Engineer: What surface does this nanobody cover on its target, a putative Rad60/SUMO-like domain from sunflower?

Target: MDNKISESGDSIKVIVKDQHDVKMYFMMKKDVPVKKLLLDYCRRQRLVFREVNFLLNGSRFQPHLTPNELEMETGDEFEAMSPVLGGAGA

Starting binder: EVQLVESGGGTVQPGGSLRLSCEVSGTSREIYAMGWDRQAPGKQRELVATIFSSGRTKYADSVKGRFAISRDKDKNTVYLEMNNLKPEDTAVYYCDVLEILGSGFIFQISWGQGTQVTVSS

Computed backbone of the complex, before any changes:
Amino acid sequence: MDNKISESGDSIKVIVKDQHDVKMYFMMKKDVPVKKLLLDYCRRQRLVFREVNFLLNGSRFQPHLTPNELEMETGDEFEAMSPVLGGAGA
Amino acid sequence: EVQLVESGGGTVQPGGSLRLSCEVSGTSREIYAMGWDRQAPGKQRELVATIFSSGRTKYADSVKGRFAISRDKDKNTVYLEMNNLKPEDTAVYYCDVLEILGSGFIFQISWGQGTQVTVSS
């Protein structure tokens, strides 16, 4: 089974913003767990996933769920609340 | 950091043509797709055209047959040929790029500052 984004299919655009309201914009398929997005975000921002508290539109959520299961729409926002920036040299 | 610089906008009469260009630099990961969005005053931003790394293209229904997207892979430059322009094509046109992230499932979207296209008689 190929879980990579293809040239077709149901996709949404989602936002992840940090505590300083700096927004990054992503596209993902609606059948992919949101944890994959959050892990990629953390990797790119040099954050440790388990140290970051994420909210979806201000509320708690289960990261293993997909956008379909969370009933997400394009424009939905994750807020990353990190008391510690990723690794000291990063 | 990704930088996108659009050019080629302007004012034309209905039926006219314009060619938009966008140079993309500073990418650190593989580019999956490049394209164009547009936003007219008071309206939501909408997809206009996309070209994927495979070479496949997609167009909004409102521009099919009038617009053509193409790419120069050597320069990471994307073009939008706009023909038979109509007043409803008036908008700010934004170049966009999708970089595939490490998981292979997530794409990061970046946009340029936009270039104005005005179609008026």

Analyst: It covers a strand, the neighbouring helix and part of the N-terminal tail. The binder's CDR3 loop pairs with the backbone of target Tyr25 and Met27, and sets Ile106 between strand and helix, near target Phe26 and Asp40. All structures and binding effects here are computed predictions, not laboratory measurements.

Engineer: With the starting binder as the template, what do Leu101→Ser and Phe105→Tyr do?

Analyst: They are predicted to impair binding. Leu101 rests against target Phe26, Asp40 and Arg44, whereas serine only grazes the first two. Tyr105 keeps target Val32 but loses Lys36, so reduced packing is a plausible cause.

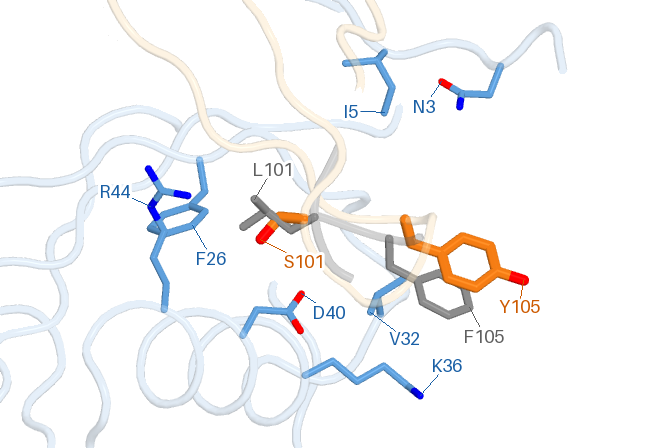
Phe105→Tyr and Leu101→Ser, with old side chains gray, new ones orange, and target residues including Phe26, Lys36 and Asp40 blue. Dashes in these pictures mark polar contacts in a single prediction; some don't hold up in repeat predictions, and the text doesn't count them.

Engineer: And Phe52→Tyr and Arg56→Tyr in CDR2, with Leu101→Pro?

Analyst: This mutant ranks far lower, with no reliable placement on the target. Tyrosine cannot reproduce Arg56's salt bridge to target Glu7, and proline may distort CDR3.

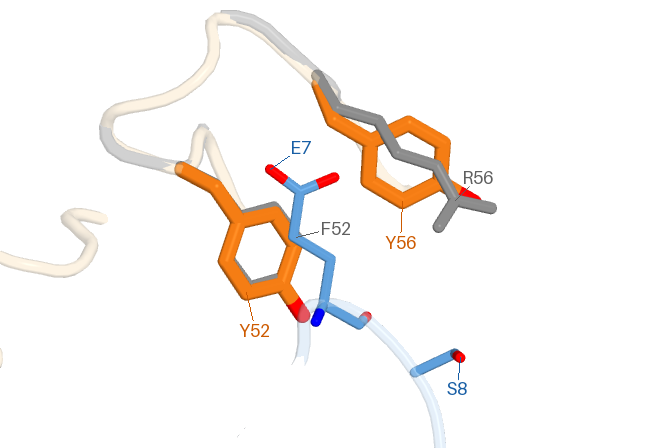
Phe52→Tyr and Arg56→Tyr overlaid on the template's pose, beside target Glu7 and Ser8.

Engineer: What about Glu99→Trp and Gly104→Glu in CDR3?

Analyst: Predicted binding is reduced. Glu99's salt bridge to target Arg44 disappears, and tryptophan finds no lasting partner. Glu104 merely brushes target Asn3, probably too little to compensate.

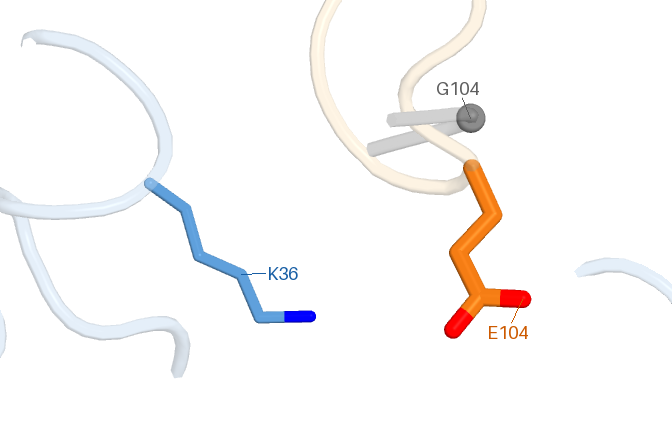
Gly104→Glu, shown with target Lys36.

Engineer: How do Arg29→Asp and Ile109→Leu fare?

Analyst: They are predicted to improve binding, and this mutant becomes the template. In CDR1, Arg29 puts a positive charge near target Arg44, while aspartate forms a salt bridge with it. Leu109 keeps the backbone hydrogen bond to target Tyr25 but loses isoleucine's packing. Turning repulsion into attraction is a reasonable explanation, though neither substitution appears alone.

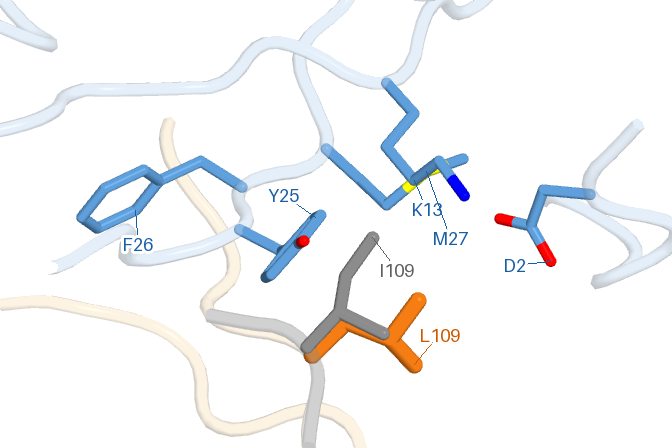
Ile109→Leu among target Lys13, Tyr25, Phe26 and Met27.

Engineer: What follows from Phe52→Tyr, Leu98→Phe and Leu101→Tyr?

Analyst: The mutant underperforms in silico. Tyr52 shifts from target Ile5 to Asn3, and Phe98 keeps target Met27 but loses Lys4. Tyr101 touches more of the target, yet Glu99's salt bridge and Ser103's hydrogen bonds to target Asp40 vanish. The extra packing may not repay those polar losses.

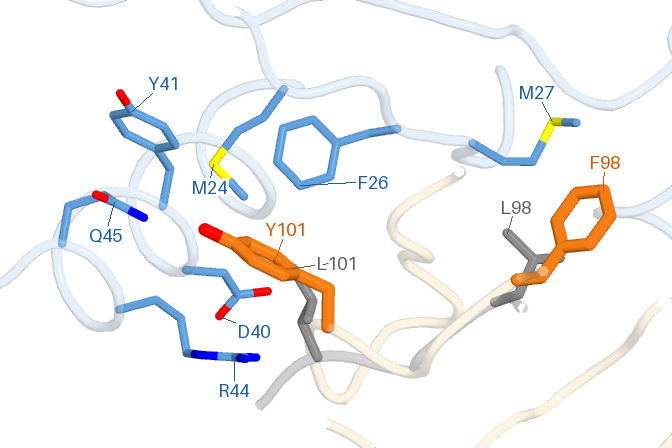
Leu101→Tyr and Leu98→Phe, with target Phe26, Met27, Asp40 and Arg44.

Engineer: And Gly35→Gln, Leu101→Ile and Leu109→Glu?

Analyst: Predicted binding is sharply reduced, and no dependable complex emerges to explain why. Glutamine might crowd the end of CDR1, isoleucine might fit target Phe26 differently, and glutamate puts charge on the pairing strand.

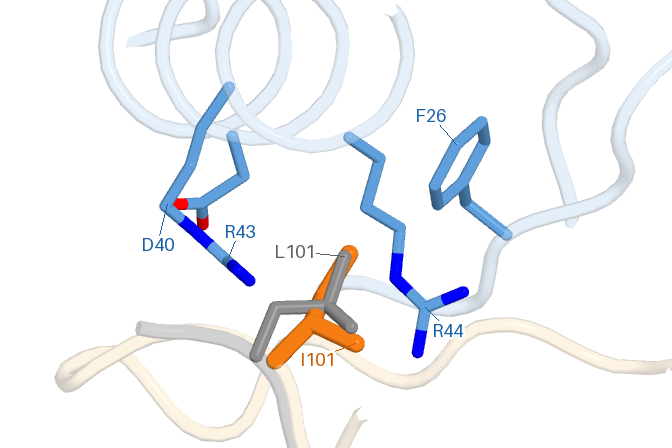
Leu101→Ile near target Phe26, Asp40, Arg43 and Arg44.

Engineer: What do Phe107→Tyr and Leu109→Phe do?

Analyst: The pair ranks lower. Both backbone bonds to the target strand persist, and Phe109 adds packing against target Tyr25, so the contacts do not explain the drop.

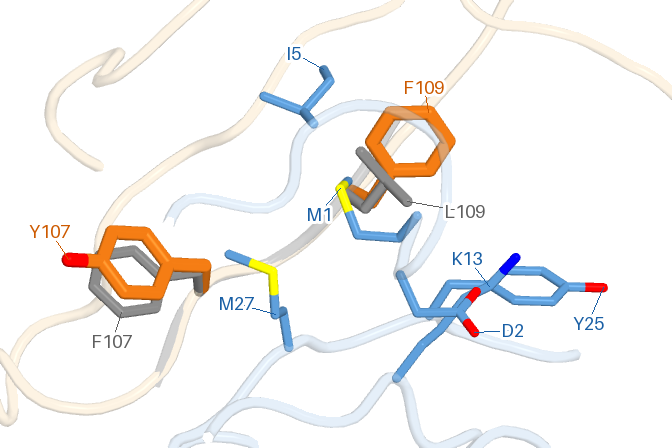
Leu109→Phe and Phe107→Tyr beside target Tyr25 and Met27.

Engineer: How about Asp29→Phe with Ser103→Asp?

Analyst: They are predicted to diminish binding greatly. Phe29 lies against target Arg44, but the salt bridges from binder positions 29 and 99 are gone. Asp103 pairs with target Lys36 while giving up serine's hydrogen bonds to Asp40. That new pairing apparently cannot replace the old network.

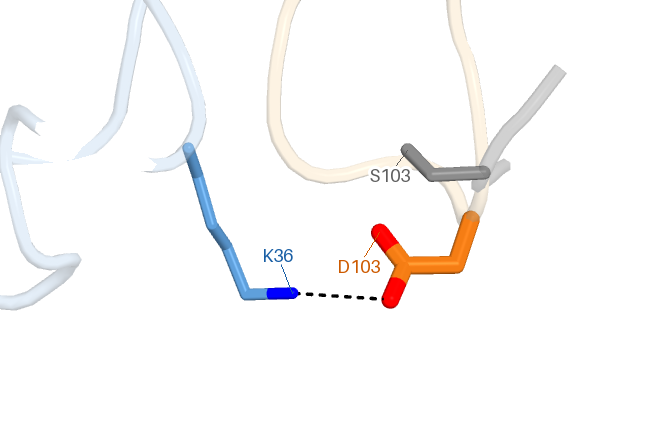
Ser103→Asp near target Lys36, with the template overlaid on the mutant's pose.

Engineer: And Phe52→Ser, Lys58→Asn and Gln108→Leu?

Analyst: This mutant outperforms in silico and becomes the template. Gln108 touches target Phe26 and hydrogen-bonds to Arg44; leucine instead lies against target Met24 and Phe26, a nonpolar patch that plausibly suits it. The CDR2 substitutions give up contact with target Ile5 and a faint touch on Ser6, suggesting those are dispensable. The gain belongs to the three jointly.

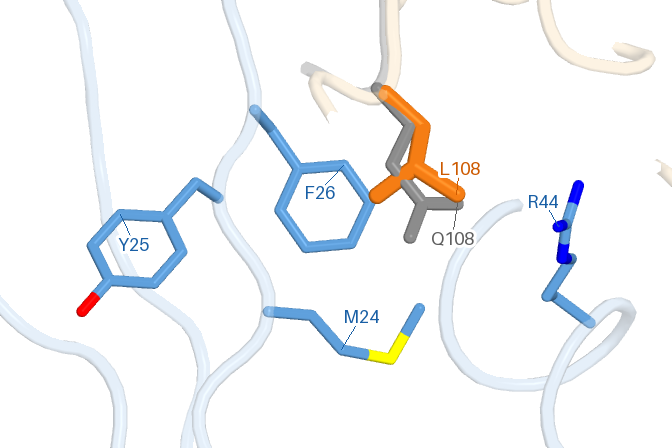
Gln108→Leu with target Met24, Tyr25, Phe26 and Arg44.

Engineer: What happens with Gly102→His and Leu108→Trp?

Analyst: The mutant ranks far lower. Histidine loses glycine's light contact with target Asp40 and Arg43, while tryptophan keeps the nonpolar patch and reaches target Arg44. Added bulk may strain the loop, but the contacts hardly account for so large a fall.

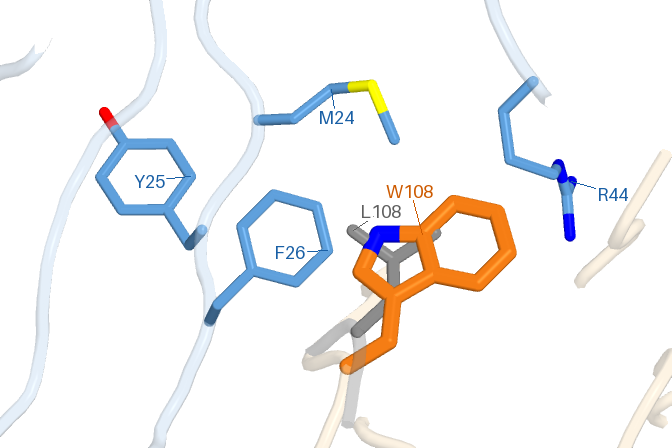
Leu108→Trp beside target Met24, Phe26 and Arg44.

Engineer: And Glu99→Asp with Ser103→Thr?

Analyst: They are predicted to impair binding severely, leaving the binder's placement uncertain. Aspartate shortens the reach toward target Arg44, and threonine adds a methyl group where serine bonds to target Asp40. Either could upset a close fit.

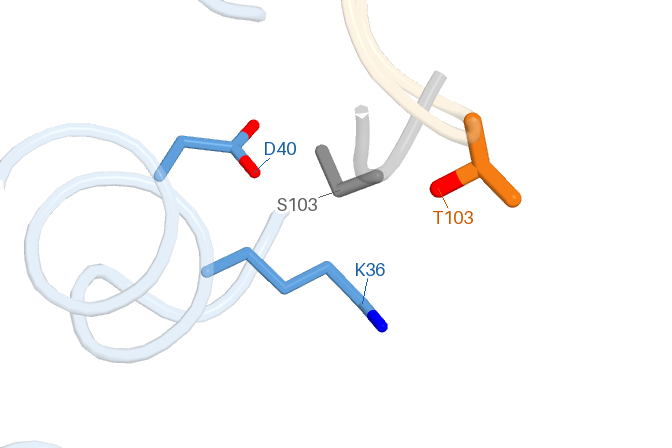
Ser103→Thr superimposed on the template's pose, near target Lys36 and Asp40.

Engineer: What of Asp29→Trp, Leu98→Met and Leu108→Phe?

Analyst: Predicted binding is greatly reduced, without a trustworthy bound arrangement. In this template Asp29 bridges to target Arg43 and Arg44, which tryptophan cannot do. Phenylalanine may also crowd the nonpolar patch, while Leu98 has only a glancing contact with target Met27 to lose.

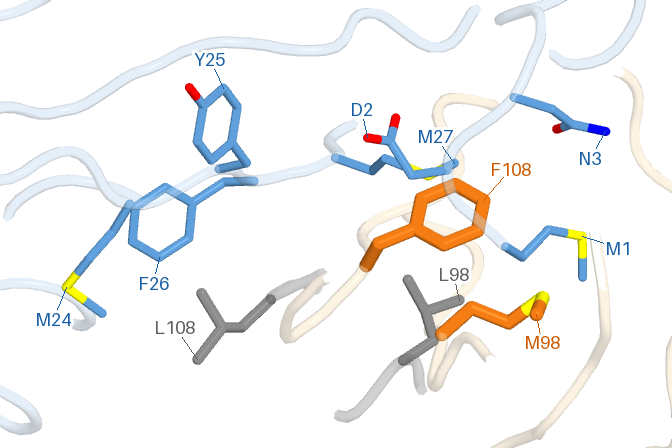
Leu108→Phe and Leu98→Met overlaid on the template's pose, with target Met24, Phe26 and Met27.

Engineer: How do Ser28→Leu, Phe107→Ala and Leu109→Met compare?

Analyst: They underperform in silico. Leu28 still touches target Arg44, Ala107 keeps its backbone bond, and Met109 gains packing on target Lys13, Tyr25 and Met27. However, target Asp40 loses Ile106's packing and Ser103's backbone bond, suggesting that the loop sits less well.

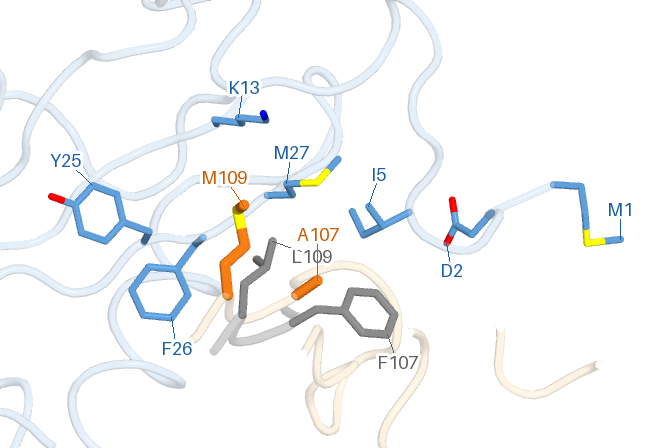
Leu109→Met and Phe107→Ala near target Lys13, Tyr25 and Met27.

Engineer: And Asp96→Glu with Ile106→Thr?

Analyst: That mutant ranks lower. Glu96 trades target Met1 for hydrogen bonds to Asn3 and Ile5. Thr106 hydrogen-bonds to target Asp40 but loses Phe26 and Lys36, so a smaller, polar side chain probably fills this groove poorly.

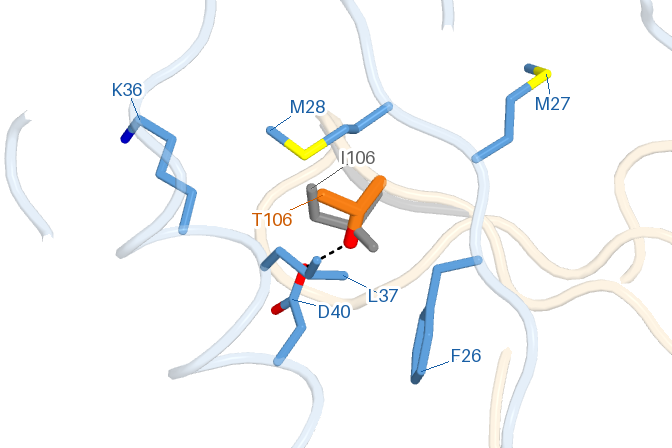
Ile106→Thr among target Phe26, Met28, Lys36, Leu37 and Asp40.

Engineer: What about Glu99→Asp with Leu109→Arg?

Analyst: They are predicted to diminish binding sharply. Asp99 retains the bridge to target Arg44, and Arg109 retains its backbone bond but brings positive charge close to target Lys13. Repulsion is plausible, although Glu99→Asp occurs in another steep fall and may contribute.

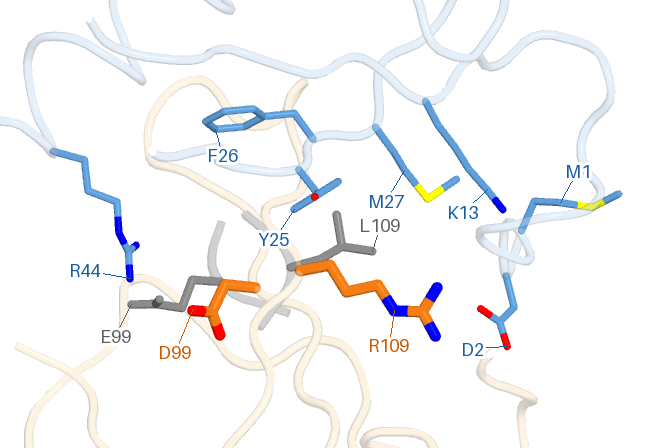
Leu109→Arg and Glu99→Asp, with target Lys13, Tyr25 and Arg44.

Engineer: And Phe107→Trp with Leu108→Pro?

Analyst: The mutant ranks far lower and has no convincing docked position. Proline restricts the backbone between the residues that pair with target Met27 and Tyr25, which could disrupt that pairing. Tryptophan's bulk may matter too.

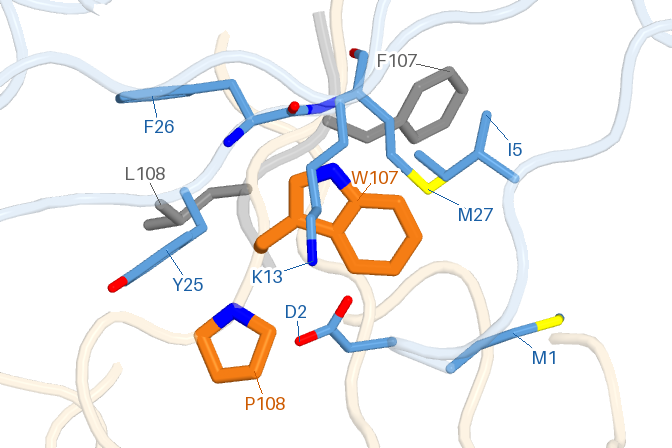
Phe107→Trp and Leu108→Pro superimposed on the template's pose, beside target Tyr25, Phe26 and Met27.

Engineer: Which design is best overall?

Analyst: The template carrying Arg29→Asp, Phe52→Ser, Lys58→Asn, Gln108→Leu and Ile109→Leu. It ranks far higher than the starting binder, with a confidently predicted interface.

Final binder: EVQLVESGGGTVQPGGSLRLSCEVSGTSDEIYAMGWDRQAPGKQRELVATISSSGRTNYADSVKGRFAISRDKDKNTVYLEMNNLKPEDTAVYYCDVLEILGSGFIFLLSWGQGTQVTVSS

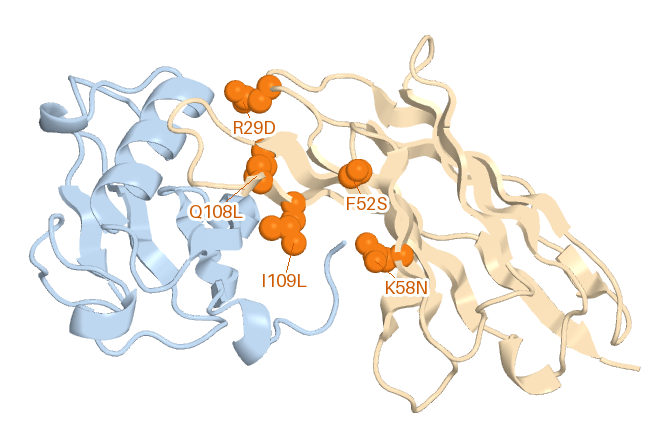
The final complex, with the target pale blue, the binder pale orange and side chains that differ from the start as orange spheres.

Engineer: What does this target want from a binder?

Analyst: The predictions favor a CDR3 whose positions 107 and 109 pair with the backbone of target Met27 and Tyr25. Aliphatic side chains cover the surface around target Phe26: leucine at binder positions 101 and 108, isoleucine at 106. Acidic Asp29 and Glu99 meet the target helix's arginines, and small, polar Ser103 bonds to target Asp40.

They disfavor proline in this loop, charge at binder position 109, aromatic bulk at 108 and loss of those acidic partners. Because the substitutions come in groups, each preference is an inference, and added contacts alone do not ensure better predicted binding.